Recognition of a Bradyrhizobium DUF4242 protein by an antibody Fv

The target was a DUF4242 domain-containing protein from Bradyrhizobium. Its site combined helices rich in charged side chains with neighboring loops and short stretches of strand.

Target sequence: MPRFMIERNFAERLEMTKEGADRVNRINDEEGVRWLLTFLSADKRKTYCLYEAESAEAIRNAARRNDIPADVIIQVDEIRPAMFA

Starting antibody: VH: EVQLQQSGTVLARPGASVKMSCEASGYGADDLVIHWLKKRPGQGLEWIGTINSYIGATSYNQRFKGKAKLTAVTSTSTAYMELSSLTNEDSAVYYCTRREHGKGGKSMKSYWGQGTTLTVSS VL: DIQMTQTTSSLSASLGDRVTISCRASQDIDNEVTWYQQKPDGTVKLLIYYASKLQSGVPSRFSGSGSGTDYSLTISNLEQEDVANYFCQQYFIYPPTFGGGTKLEIK

Folding the sequences together gives this model.
């Protein structure tokens, strides 16, 4: 399944609860989108989220349902040093 | 049923600040997500920003950064918008809204407050 | 940002008429557009979503059409209660953006 990196910018420091994360995962599951991990900037105002989905459209649909902007969506592949050993 | 009740008409002078409210009912307190819009006569609506309480995120239209500040109190299901350094250009009707999208993300339901009229007069 | 343009700011029509209101996006929005009715008392009602899907409870005399960048709302058999401002909104990408509106009056 394709993987996507989503960049998001927020005006305030991001403060997500367990309940919030559970809601995000439930909506994402319904849309066929799987949230794998997020890198959060030190000032807590920027995220780089790794997702699995069939398409960028599925990610936009999920973001829309979660009321979260999807500023930049880039299809990515993982490259690890071990792949070249 | 989702209902949004906005605070009343505001009259203000240039340079002042005002804070208006949007009280939501009909859904869980941890699900408070409110979009704010501006409407001037003869112009289209403008999205000001969104406060999303369940992810703890606030997003603004670049045009309103520094003008608007969005906050929320989830225990009372109330969102607030503060407008600062008022000018005549801030005279408008301001709406709070909630949007819901069904599975697939293509359908939309929208719920609108009744609007808060702000008049900034010199 | 995606600019939404409604070139007609006002329309005057007779009871029973059919009118069409146009909305143009500055880029393809994949039918992700809504049409709203705002009555003179300020209340706002969503009429059409996804370019052509009629919202539950909206009379069938309202219809939407279009694709790509060009979209239309058609109101058939106009009634007095249709006096309102009609505007489109794209929900394809942030920021959501709105057309300038078309005020409909019955002469």

Antibody residues are marked HC (heavy chain) or LC (light chain) and numbered sequentially along each chain; unmarked residues belong to the target. All structures and effects on binding were computed, and none was tested experimentally. Each round edited the best design so far, called the parent.

Round 1. The binder bearing HC Asp31Gly + HC Lys103Glu was predicted to underperform the parent. In CDR-H1, glycine gave up the salt bridge to Arg23, and HC Tyr54 lost its hold on Asn66. In CDR-H3, glutamate only grazed Glu30, Glu31 and Arg65, as lysine had. The lost salt bridge was a plausible cause, though neither edit was tried alone.

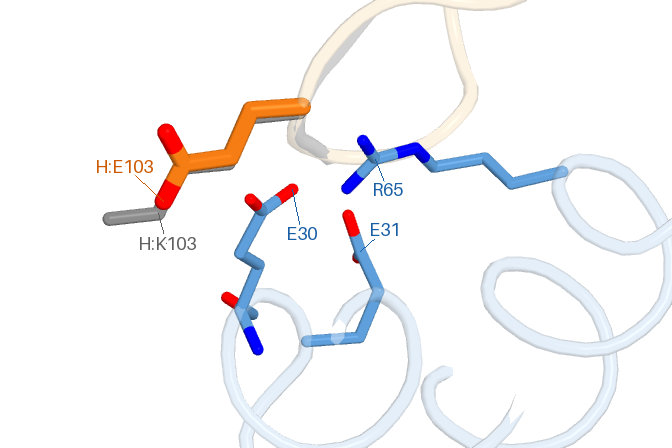
HC Lys103Glu near Glu30, Glu31 and Arg65, with the old side chain gray, the new one orange and target residues blue. Dashes in these pictures mark polar contacts in a single prediction; the discussion ignores those that don't recur across predictions.

Round 2. The HC Gly105Arg variant was expected to be better able to bind the target. The CDR-H3 glycine had offered a backbone hydrogen bond to Arg64, whereas arginine lay against Glu57 and took over a salt bridge to it from HC Lys106. This pairing, with new CDR-L3 contacts to Asp71, apparently outweighed the nearby positive charges of Arg60 and Arg64. The edit was carried forward.

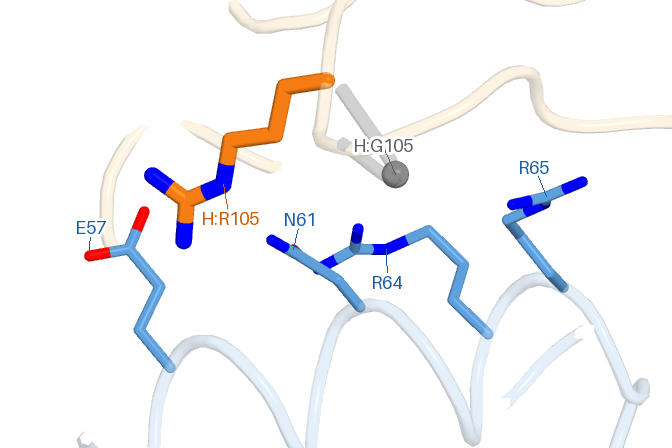
HC Gly105Arg with Glu57, Asn61, Arg64 and Arg65.

Round 3. The modeled effect of HC His35Leu + HC Gly56Asn + HC Gly104Arg was weaker binding. HC Asn56 settled against Glu15, and HC Arg104 added contacts with Glu31 and the backbone of Glu30. Leucine, however, could not replace the CDR-H1 histidine's hydrogen bond to Asp67, and HC Tyr54 lost one to Asn66. These polar losses may have outweighed the gains.

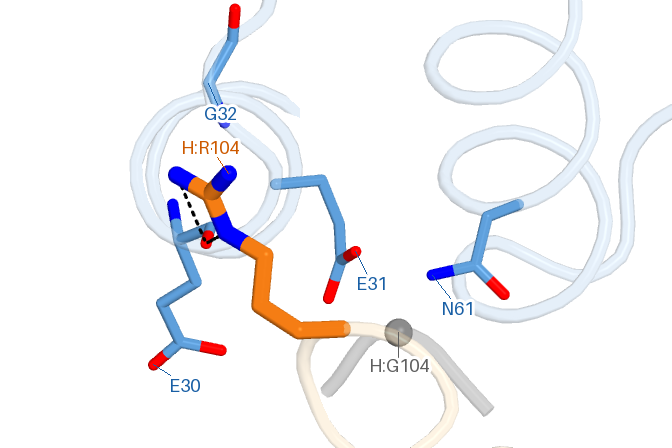
HC Gly104Arg with Glu30, Glu31, Gly32 and Asn61.

Round 4. Introducing LC Tyr94Leu brought a decline in predicted binding. The CDR-L3 tyrosine had rested on Pro69 and hydrogen-bonded to Asp71 through its backbone, while leucine found no lasting contact. Aromatic rings stack well against proline, and the shorter, branched side chain probably lacked the reach.

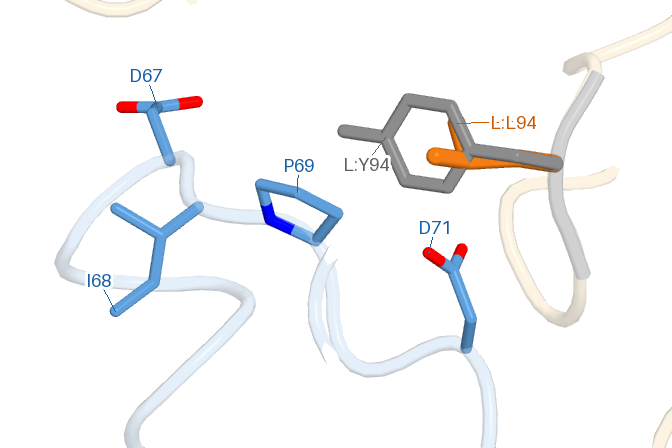
LC Tyr94Leu with Asp67, Ile68, Pro69 and Asp71.

Round 5. The HC Thr58Asp + HC Lys103Gln variant was computed to bind less tightly than the parent. In CDR-H2, aspartate kept threonine's backbone hydrogen bond to Ala11 and its contact with Glu12, while HC Gln103 gained a bond to the backbone of Glu30. Placing a carboxylate beside Glu12 may have been costly, and the CDR-L3 contacts with Asp71 also disappeared.

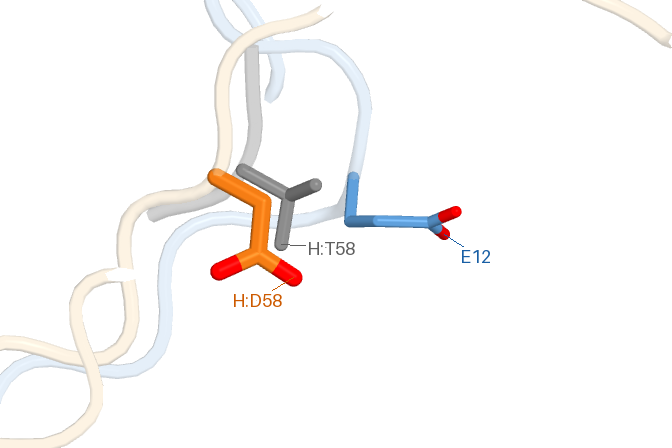
HC Thr58Asp beside Glu12.

Round 6. The binder bearing HC Tyr54Gln fell short of the parent in the predictions. The CDR-H2 tyrosine had lain against Arg23 and Asn66, hydrogen-bonding to the latter. Glutamine engaged only Arg23, and more distant contacts with Asp71 were lost as well. The contacts did not reveal which loss mattered.

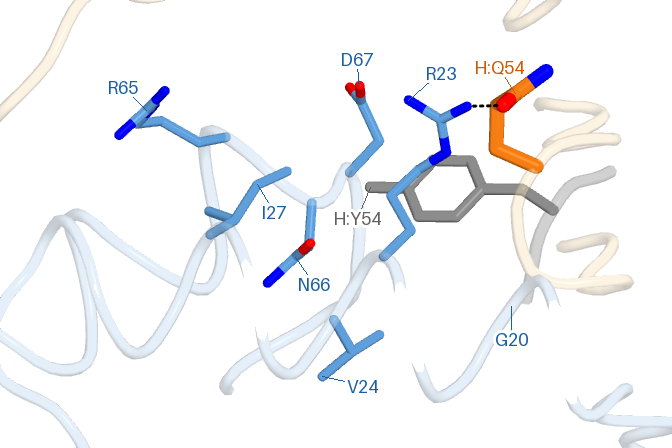
HC Tyr54Gln with Gly20, Arg23, Val24 and Asn66.

Round 7. HC Ile55Phe + HC Thr58His was predicted to leave the antibody less able to bind. Phenylalanine extended isoleucine's hydrophobic contacts with Met16 and Ile68 to Leu14 and Val24. Histidine lost the backbone bond to Ala11, however, and hydrogen bonds elsewhere to Asn66 and Asp67 broke. The larger side chains may have shifted CDR-H2 out of register.

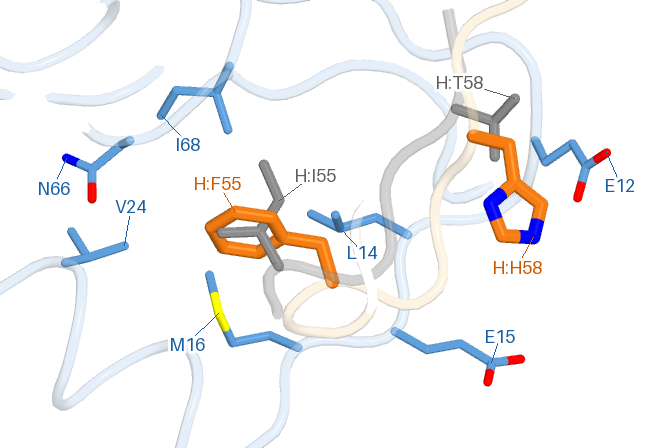
HC Ile55Phe + HC Thr58His with Glu12, Leu14, Met16, Val24 and Ile68.

Round 8. The expected effect of LC Glu32Asp + LC Tyr91Glu + LC Tyr94Met was weaker binding. Aspartate preserved the CDR-L1 salt bridge to Arg64. In CDR-L3, LC Glu91 scarcely reached that arginine despite its complementary charge, and LC Met94 lost Pro69. Removing the packing of two aromatic rings was the likeliest explanation.

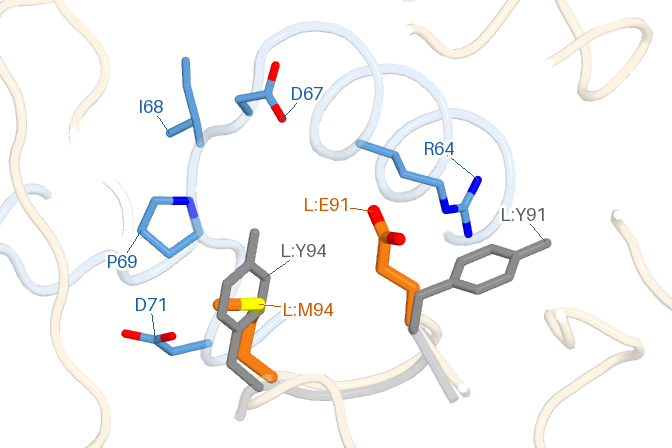
LC Tyr91Glu + LC Tyr94Met with Arg64, Pro69 and Asp71.

Round 9. Introducing HC Ile55Val + HC Thr58Ile + LC Pro96Phe improved predicted binding. Valine still met Met16 and Ile68, and isoleucine, beta-branched like threonine, retained Ala11 and Glu12. LC Phe96, like the proline before it, made no stable contact with the target, although nearby LC Tyr94 now reached Ile68. These modest changes did not clearly explain the gain, and all three edits were carried forward together.

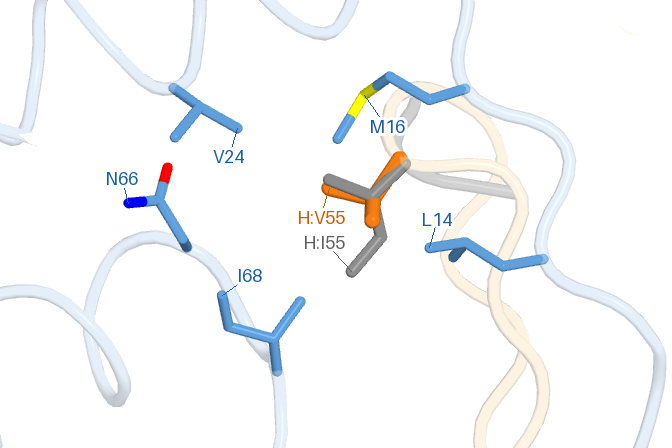
HC Ile55Val with Leu14, Met16, Val24 and Ile68.

Round 10. The HC Arg105Gly variant was modeled as binding less tightly than the parent. Glycine recovered its backbone bond to Arg64, but HC Gly104 lost its own, and the contact with Glu57 vanished. This reversal supported the inference from round 2 that reaching Glu57 was worth the proximity of like charges.

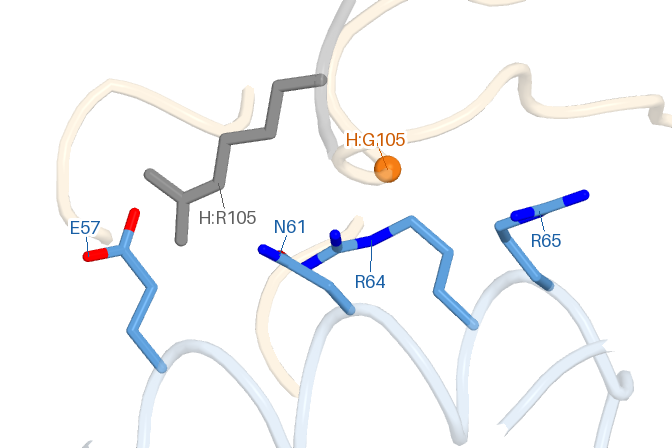
HC Arg105Gly with Glu57, Asn61, Arg64 and Arg65.

Round 11. The binder bearing HC Gly56Phe + HC Lys103Arg + HC Gly104Ser was predicted to underperform the parent. Arginine formed a salt bridge with Glu30, and serine bonded to Glu31 but lost the backbone bond to Arg64. Phenylalanine traded a backbone bond with Glu15 for packing against Glu15 and Thr17. Round 3 had replaced the same two glycines, suggesting that one or both allowed a useful loop conformation.

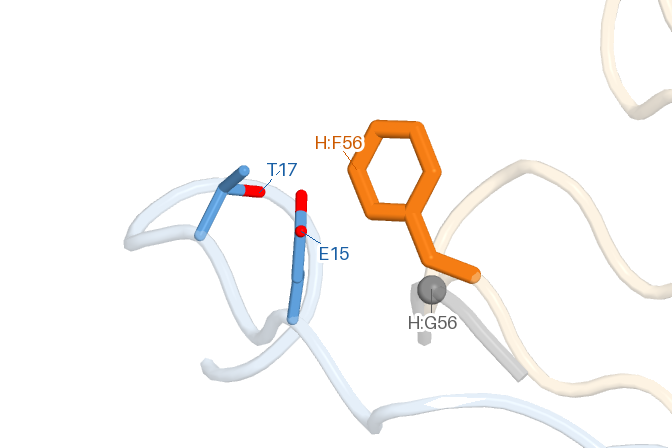
HC Gly56Phe beside Glu15 and Thr17.

Round 12. The LC Asp30Leu + LC Ile93Leu + LC Tyr94Arg variant was expected to be about as able to bind as the parent, and was not retained. The two leucines had little or no contact with the target, like the residues they replaced. Arginine lost Ile68 but stayed against Pro69 and added a salt bridge to Asp67. Its length and charge may have compensated for the missing ring.

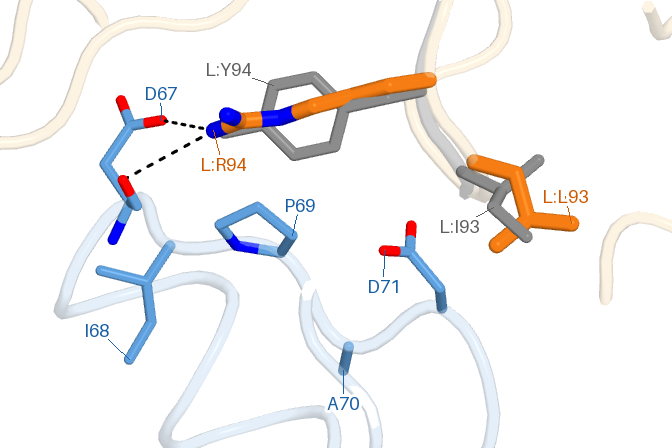
LC Ile93Leu + LC Tyr94Arg with Asp67, Ile68, Pro69, Ala70 and Asp71.

Round 13. With HC Tyr54Glu + HC Lys103Arg, computed binding was about unchanged, and the parent stayed. Glutamate touched Arg23 without forming a salt bridge and gave up Asn66, while arginine gained contacts with Glu30. Either the edits offset each other or the tyrosine's bonds to Asn66 contributed little in this parent.

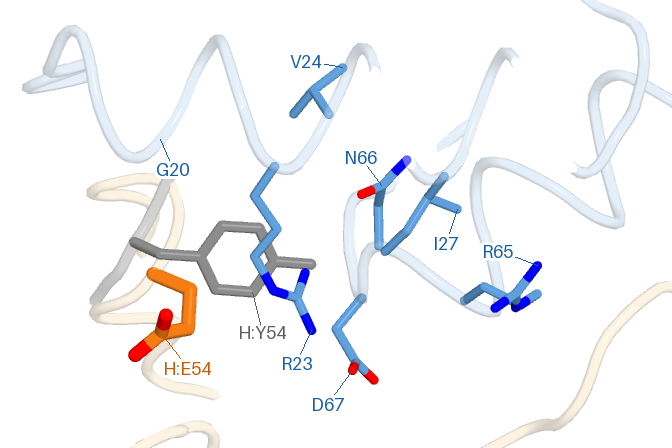
HC Tyr54Glu with Gly20, Arg23, Val24 and Asn66.

Round 14. Introducing HC Val55Phe + HC His101Gly produced a large decline in predicted binding. Phenylalanine again added Leu14 and Val24 to its contacts. In CDR-H3, glycine kept the backbone bond to Arg65 but lost histidine's packing against Arg64. Crowding in CDR-H2, a looser CDR-H3, or both could have been responsible.

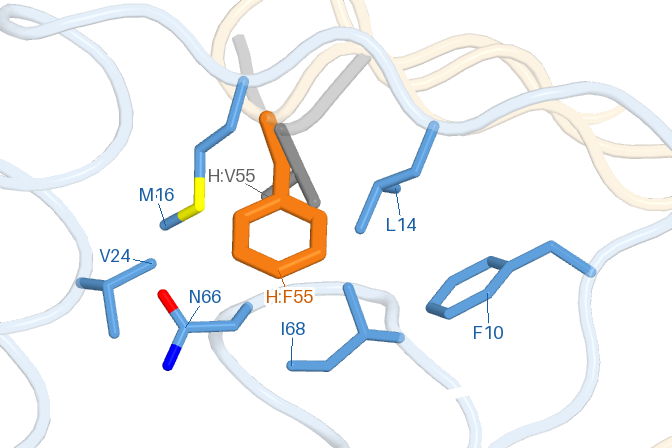
HC Val55Phe with Leu14, Met16, Val24 and Ile68.

Round 15. The HC Arg105Tyr + LC Ile93Val variant was predicted to bind less tightly than the parent. Tyrosine lay against Asn61, Arg64 and Arg65 instead of Glu57, and valine lost a marginal contact with Asp71. CDR-H2 also shed contacts with Asn66, Asp67 and Ile68. A neutral ring seemed a poor substitute for arginine, although the second edit could have contributed.

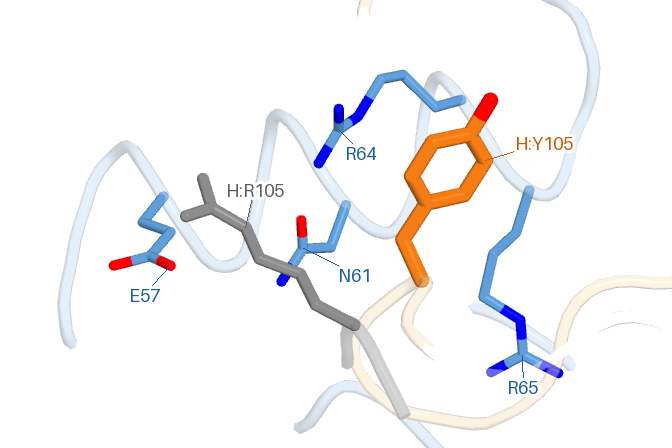
HC Arg105Tyr with Glu57, Asn61, Arg64 and Arg65.

Round 16. The binder bearing HC Tyr54Asn + LC Glu32Asp was predicted to outperform the parent, and both edits were kept. Asparagine stayed against Arg23 and released Asn66, while the shorter aspartate held the salt bridge to Arg64 but not that to Arg60. The contacts did not account for the gain. They did suggest that losing Asn66 was not, by itself, the explanation for round 6.

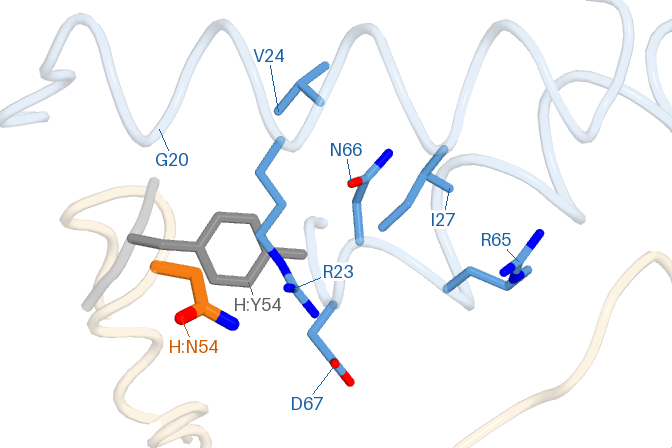
HC Tyr54Asn with Gly20, Arg23, Val24 and Asn66.

The best design overall came from round 16 and was predicted to bind far better than the starting antibody. It carried HC Tyr54Asn + HC Ile55Val + HC Thr58Ile + HC Gly105Arg + LC Glu32Asp + LC Pro96Phe.

Final antibody: VH: EVQLQQSGTVLARPGASVKMSCEASGYGADDLVIHWLKKRPGQGLEWIGTINSNVGAISYNQRFKGKAKLTAVTSTSTAYMELSSLTNEDSAVYYCTRREHGKGRKSMKSYWGQGTTLTVSS VL: DIQMTQTTSSLSASLGDRVTISCRASQDIDNDVTWYQQKPDGTVKLLIYYASKLQSGVPSRFSGSGSGTDYSLTISNLEQEDVANYFCQQYFIYPFTFGGGTKLEIK

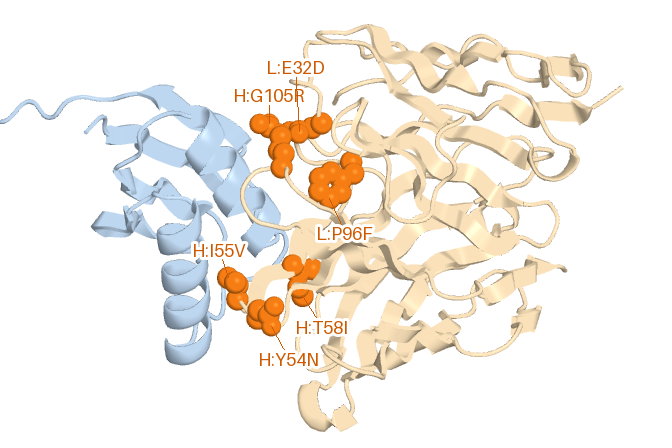
The final complex, with the target pale blue, the antibody pale orange and side chains that differ from the start as orange spheres.

Along the target's helices, the predictions favored complementary charges supported by ring packing. The clearest preference was for HC Arg105 reaching Glu57, the only retained edit examined alone. HC Asp31 paired with Arg23 and LC Asp32 with Arg64, while HC His101 and LC Tyr91 lay against Arg64.

Along the loops and strands, they favored a compact hydrophobic residue at HC 55 against Met16, and an uncharged, beta-branched one at HC 58 with its backbone bonded to Ala11. LC 94 appeared to need a side chain that reached Pro69, as tyrosine and arginine did. HC 54 consistently met Arg23, with asparagine in the best design, but followed no simple chemical rule.

The predictions argued against glycine at HC 105 and leucine at LC 94, and against glutamine at HC 54 in the one parent where it was tried. Less certainly, because the edits came in combination, they disfavored phenylalanine at HC 55, replacing the glycines at HC 56 and HC 104, and removing the rings beside Arg64. Larger side chains often added contacts without improving predicted binding, particularly when existing hydrogen bonds were lost in exchange.